Biochemist: Which surface of the target does the binder cover?

Structural biologist: The target is a STAS domain-containing protein from Nonomuraea, and the minibinder lays two helices across a largely hydrophobic patch of strand, helix and loop. All structures and binding outcomes here are computational predictions, not measured results.

Biochemist: The target sequence is: MSDVQRVDHDTCTVLRLVGAFGSEAEPATRLQEVMNLLPTPACVVLDVTEMTNWDETTVDALIGAGKQAWSEAGWLVVAAAPPGLAERFHAAALPFVLYDTTDDAVAAFGSQR

The starting binder, our initial reference, is: MRLNREERLEAKRIYAEGRQAFVEAWRSTPGKRRSEANEDMARLFAELMALPNFIKEQDALAQ

Predicted starting complex, target first:
């Protein structure tokens, strides 16, 4: 079971990924739906603290969300990525800056909280 | 300090150029060194994001 939770800040939106992400159908569709609702330019923090499992399809979807944000003059960064996932983000053609915590990523966008 | 309209437009152009330079710096970094570069990129990102926040404040003051 997986979920995408949205928390809005002054200068960015945190999308918290919760649960097991191991199918190309439902988790990728849910993330895409949330991304489509964000104001543009979107400034997104992907918080993966509680993402318990992921596969190649999930990584492709997360990178795709970053490409979407970029194409609309926005940004997407990642918080709490475990080393295996961090490696995948760093292999991507677009810069995915990684932060240890969501608070650090939110601060980078200039939010007070 | 307040910026006039032309100065605000120039700041927006500088930000757009900075975004492109950030991506080019990333693409020029060999993949094996990207984890090492993350701290540098995070520092540059924070510096870059100060500009759109400043522009947003300036646009609000011009209202």

What does R19I+V23Q do?

Structural biologist: Binder Arg19 hydrogen-bonds to the backbone of target Trp70 and Gly74 and lies against Ala73 and Trp75, while binder Val23 meets Trp70 and Pro95. The mutant ranks far lower, with no reliable placement. Lost hydrogen bonds or a polar group among nonpolar neighbors could be responsible.

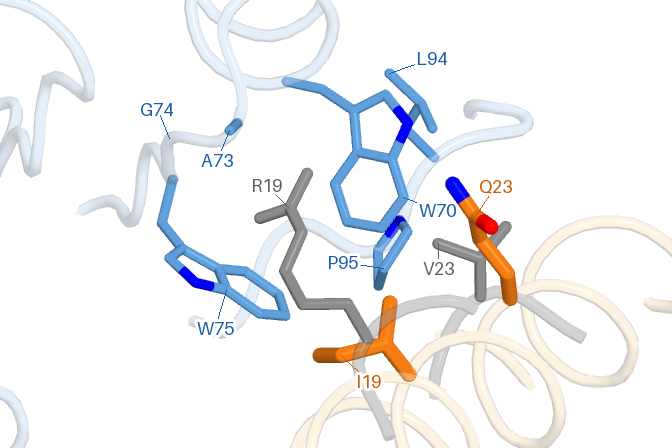
R19I+V23Q overlaid on the reference pose near target Trp70, Trp75 and Pro95, with old side chains gray, new ones orange and target residues blue. In every panel, a dashed line is a polar contact in that particular model; only those that persist from model to model count as bonds in the text.

Biochemist: And N38F+F45I+K56R?

Structural biologist: Binder Asn38 hydrogen-bonds to target His90 and the Leu98 backbone, Phe45 covers target Trp75, Val77, Ala108 and Phe109, and Lys56 grazes target Asp10. This is computed to be strongly unfavorable, and its pose is uncertain. Giving up the asparagine's bonds or the ring's broad contact may explain it.

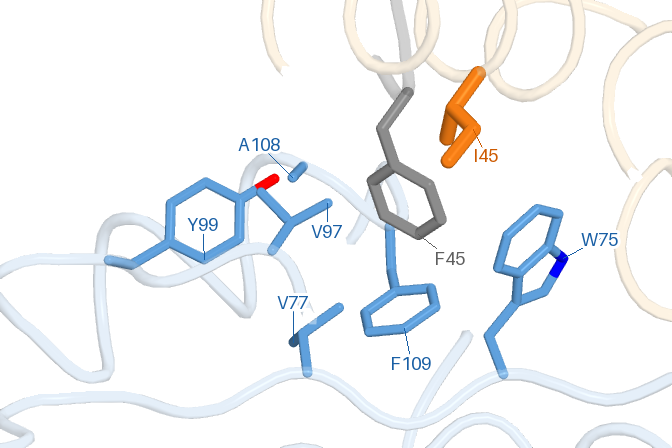
F45I overlaid on the reference pose near target Trp75, Val77 and Phe109.

Biochemist: What about V23L+S35P?

Structural biologist: Binder Val23 rests on target Trp70 and Pro95, and Ser35 just brushes target His90. The mutant ranks higher and becomes the reference. Leu23 also reaches target Leu94, Pro35 still only brushes His90, and binder Arg27 gains a hydrogen bond to the target's Ala93 backbone. Fuller hydrophobic packing plausibly helps, though neither change is isolated.

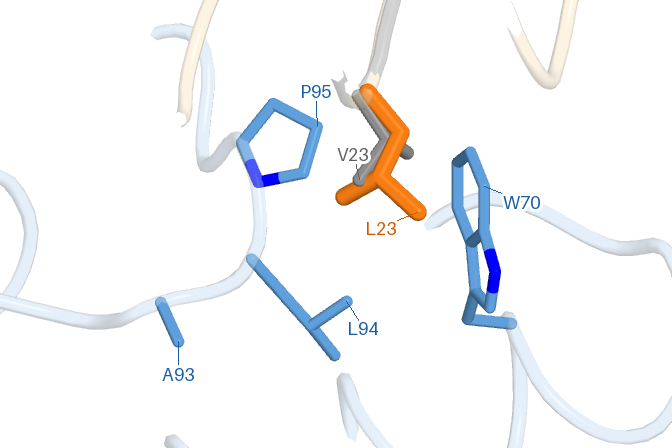
V23L beside target Trp70, Leu94 and Pro95.

Biochemist: How does R34Q fare?

Structural biologist: Binder Arg34 lies against target His90 and hydrogen-bonds to the backbone there and at Ala92. The calculation disfavors the change. The pose shifts, with Gln34 bonding to target His90 and the Leu98 backbone, and binder Trp26 leaving His90. Glutamine may be too short to reproduce arginine's bonds.

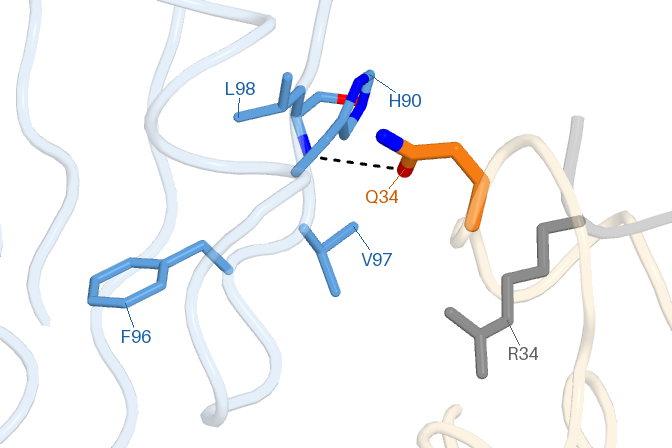
R34Q near target His90 and Leu98, with the old binder overlaid on the new pose.

Biochemist: And R34I?

Structural biologist: It replaces the same link to target His90 and Ala92, and is a poorer predicted binder. The pose moves, Ile34 only skims target Leu98, and binder Trp26 loses its His90 and Ala92 contacts. Both substitutions suggest that arginine's long, hydrogen-bonding side chain steadies this end.

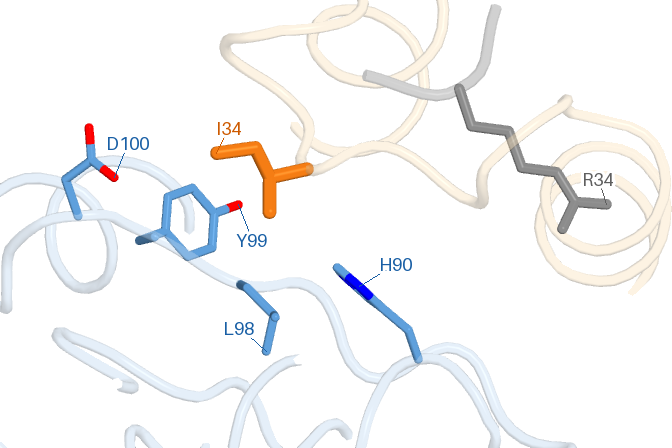
R34I near target His90 and Leu98, with the old binder overlaid on the new pose.

Biochemist: What happens with M49I?

Structural biologist: Binder Met49 sits against target Trp75 and Phe109. The change is computed to be favorable and is carried forward. Ile49 keeps both partners, while binder Tyr15 settles against Trp75, Phe22 trades target Val97 for Trp70, and Pro35 replaces Asn38 against target His90. A stiffer, branched side chain may seat the helices better.

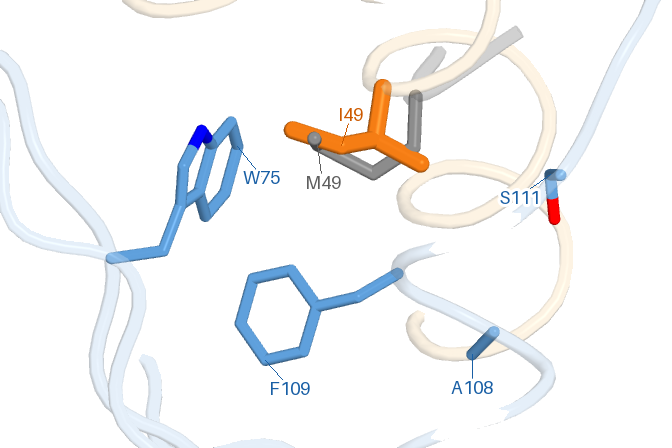
M49I beside target Trp75 and Phe109.

Biochemist: And A46T+L48V+A50Y?

Structural biologist: Binder Ala46 lightly touches target Ser111, Leu48 contacts target Trp75, and Ala50 nestles against target Ser111, Gln112 and Arg113. The mutant is strongly disfavored by the calculation, with no dependable pose. Tyrosine could crowd the target's tail, and threonine and valine suit helices less well.

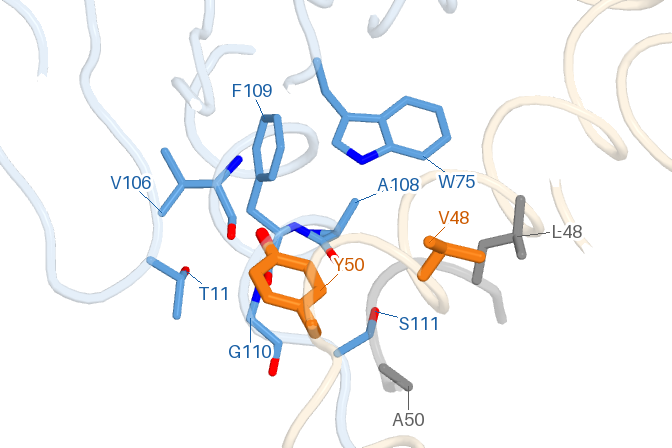
A50Y and L48V overlaid on the reference pose near target Trp75, Phe109 and Ser111.

Biochemist: What does F22T do?

Structural biologist: Binder Phe22 spans target Trp70, Trp75 and Pro95. The mutant ranks much lower. Thr22 no longer reaches Trp70, and binder Tyr15 and Arg19 lose contact with Trp75. The large ring probably fills space that holds this cluster together.

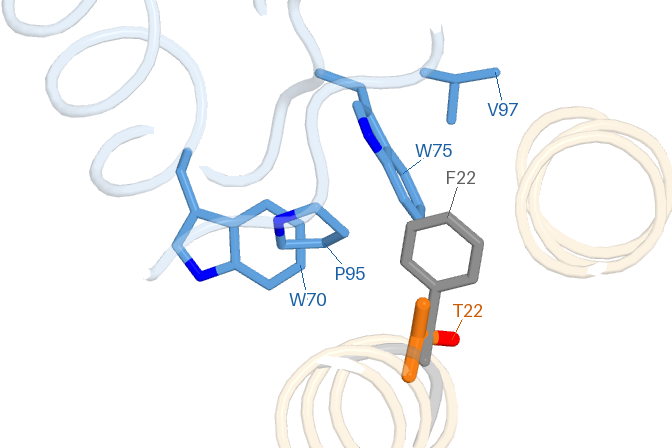
F22T among target Trp70, Trp75 and Pro95.

Biochemist: How about Q20E+K32G+P52R?

Structural biologist: None of these binder residues has a lasting target contact. The calculation favors the mutant, making it the reference. In a shifted pose, Arg52 hydrogen-bonds to the backbone of target Thr11 and Pro41 and meets Cys43, while Glu20 and Gly32 remain unengaged. That extra foothold may help, but the changes are not tested separately.

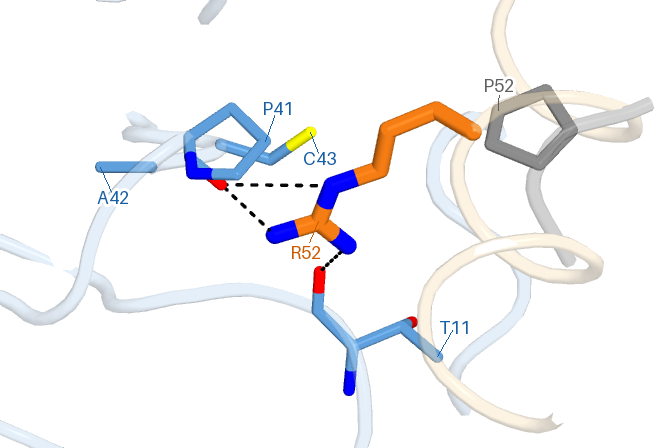
P52R beside target Thr11, Pro41 and Cys43.

Biochemist: And F22S+R34Q+E36I?

Structural biologist: Binder Phe22 spans target Trp70, Trp75 and Pro95. In this pose, Arg34 only leans on target His90, while Glu36 hydrogen-bonds to His90 and the Leu98 backbone. The result is a far poorer predicted binder that cannot be placed with confidence. Losing the ring is a likely contributor, given F22T.

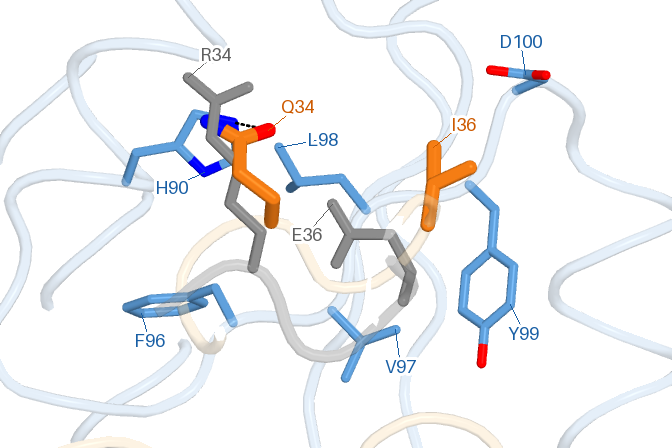
E36I and R34Q near target His90 and Leu98.

Biochemist: What about R34Y+F45Y+L48F?

Structural biologist: Binder Arg34 meets target His90, Phe45 meets target Trp75, Val97 and Phe109, and Leu48 shares Trp75. The combination is computed to be very unfavorable, leaving the pose unresolved. Added bulk around Trp75 or a buried hydroxyl could be costly, as could losing the arginine.

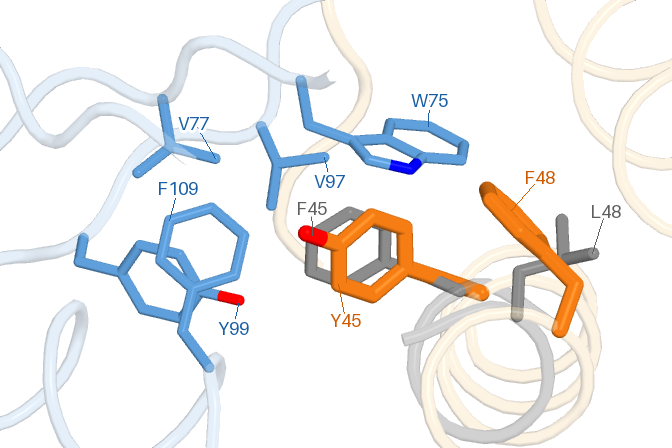
F45Y and L48F overlaid on the reference pose near target Trp75, Val97 and Phe109.

Biochemist: And E6R+E36K+L44I?

Structural biologist: Only binder Glu36 engages the target, at His90 and Leu98. The mutant ranks higher and is the new reference. None of the new side chains holds a steady contact, but the pose shifts, returning binder Arg19 to target Trp75, Leu23 to Leu94, and Trp26 to His90. Any benefit appears indirect.

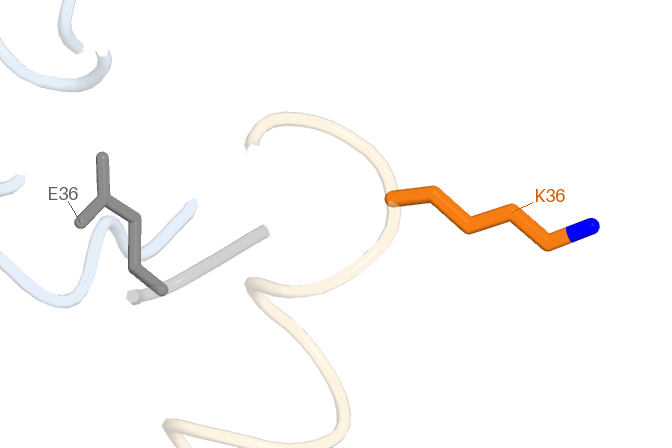
E36K, with the old binder overlaid on the new pose and no target residue close enough to draw.

Biochemist: How does R27H+F54M compare?

Structural biologist: Binder Arg27 hydrogen-bonds to the target's Ala93 backbone, and Phe54 rests on target Arg113. The ranking is essentially unchanged, so the reference stays. His27 and Met54 preserve those contacts, suggesting some tolerance at these edges.

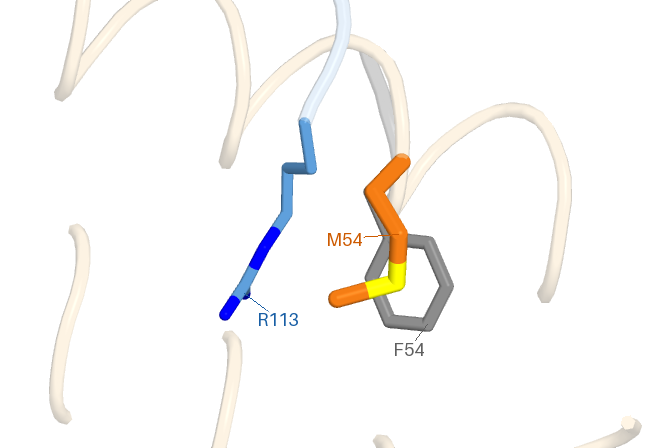
F54M beside target Arg113.

Biochemist: What does N38V do?

Structural biologist: Binder Asn38 lies against target Leu98 and hydrogen-bonds to its backbone. The calculation heavily disfavors this change. Val38 touches target His90 instead, and binder Arg34 loses its hold on His90. Valine's side chain cannot hydrogen-bond, which probably leaves the Leu98 backbone without its partner.

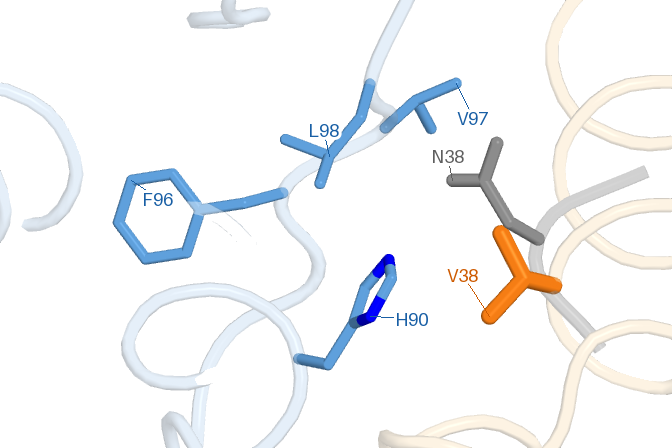
N38V near target His90 and Leu98.

Biochemist: And Y15Q+I49T?

Structural biologist: Binder Tyr15 hydrogen-bonds to target Trp75, and Ile49 contacts both Trp75 and Phe109. This mutant is a much poorer predicted binder. Gln15 finds no stable partner and Thr49 keeps only Phe109. Both withdraw from Trp75, a plausible shared cause.

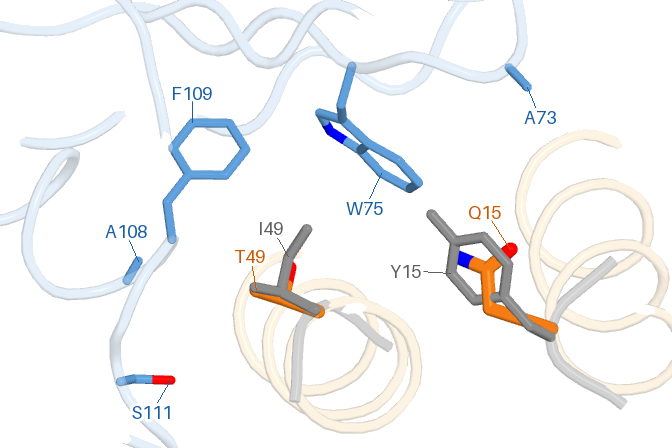
I49T and Y15Q near target Trp75 and Phe109.

Biochemist: What about R19M+A42M+N53Q?

Structural biologist: Binder Arg19 bonds to the backbone of target Trp70 and Gly74, Ala42 grazes target Val97 and Tyr99, and Asn53 bonds to the backbone of target Phe109 and Ser111. The mutant ranks far lower, without a trustworthy pose. Methionine cannot replace arginine's hydrogen bonds, and the other, longer side chains may fit poorly.

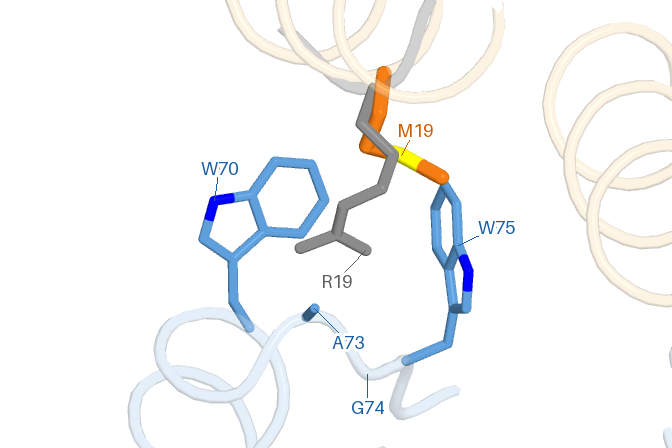
R19M overlaid on the reference pose near target Trp70, Gly74 and Trp75.

Biochemist: And F45H+N53K?

Structural biologist: Binder Phe45 covers target Trp75, Val77, Val97, Tyr99, Ala108 and Phe109, while Asn53 makes those backbone bonds. The pair is computed to be unfavorable. His45 hydrogen-bonds to Tyr99 but loses Val97 and Ala108, Lys53 merely brushes target Gly110, and binder Ala50 leaves the target's tail. The new bond apparently cannot offset these losses.

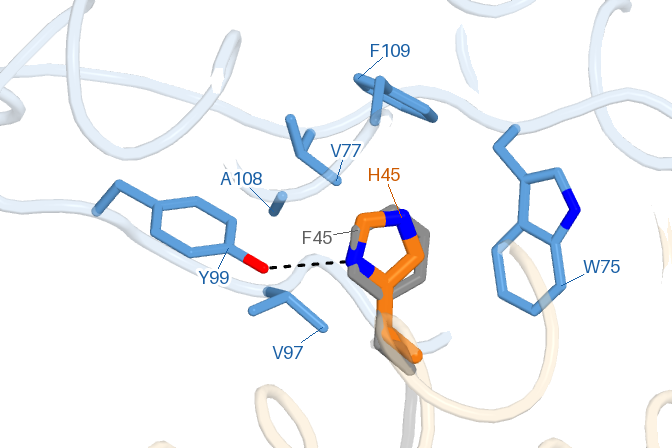
F45H among target Trp75, Val77, Tyr99 and Phe109.

Biochemist: What happens with L23F+R34N+L48N?

Structural biologist: Binder Leu23 fits against target Trp70, Leu94 and Pro95, Arg34 bonds to the backbone of target His90 and Ala92, and Leu48 contacts target Trp75. The mutant ranks much lower, and its placement is unclear. Crowding, shortened reach or polarity beside Trp75 could each contribute.

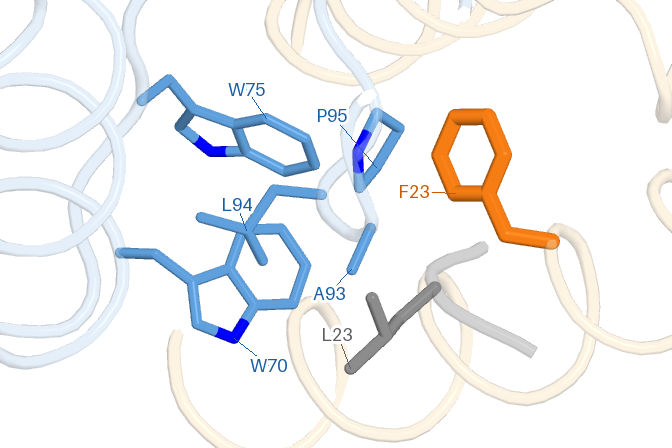
L23F overlaid on the reference pose near target Trp70, Leu94 and Pro95.

Biochemist: Which design is best overall?

Structural biologist: The one carrying V23L+S35P, M49I, Q20E+K32G+P52R and E6R+E36K+L44I. It is a far better predicted binder than the start, with a confidently modelled interface. Its sequence is: MRLNRRERLEAKRIYAEGREAFLEAWRSTPGGRRPKANEDMARIFAELIALRNFIKEQDALAQ

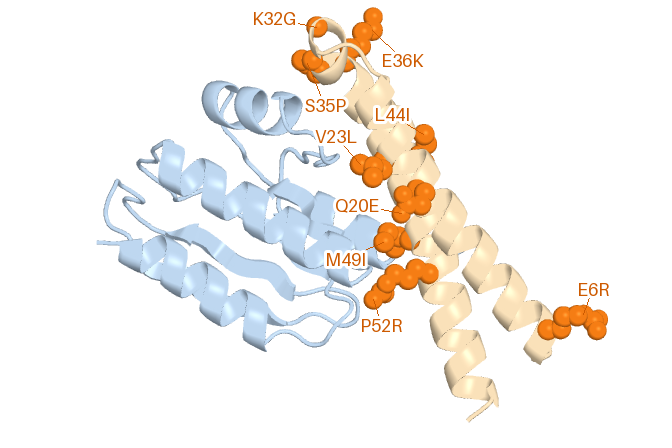
The final complex, with the target pale blue, the binder pale orange and side chains that differ from the start as orange spheres.

Biochemist: So what does this target want from a binder?

Structural biologist: The predictions favor hydrophobic cover over target Trp70, Trp75, Pro95 and Phe109. The binder supplies it through aromatic Phe22, Trp26 and Phe45 and aliphatic Leu23, Leu48 and Ile49, with Tyr15 hydrogen-bonding to Trp75.

Around that core, they favor side chains that bond to the target's backbone: long arginines at binder positions 19 and 34, and short asparagines at 38 and 53. Binder Arg52 ends up touching only target Cys43, so its earlier hydrogen bonds seem dispensable.

The predictions argue against shrinking binder Phe22, replacing Arg34 with a shorter residue, or making Asn38 nonpolar. Less certainly, since those changes come in groups, they disfavor polar or bulkier replacements for the binder's hydrophobic residues around target Trp75, and a large side chain at binder Ala50.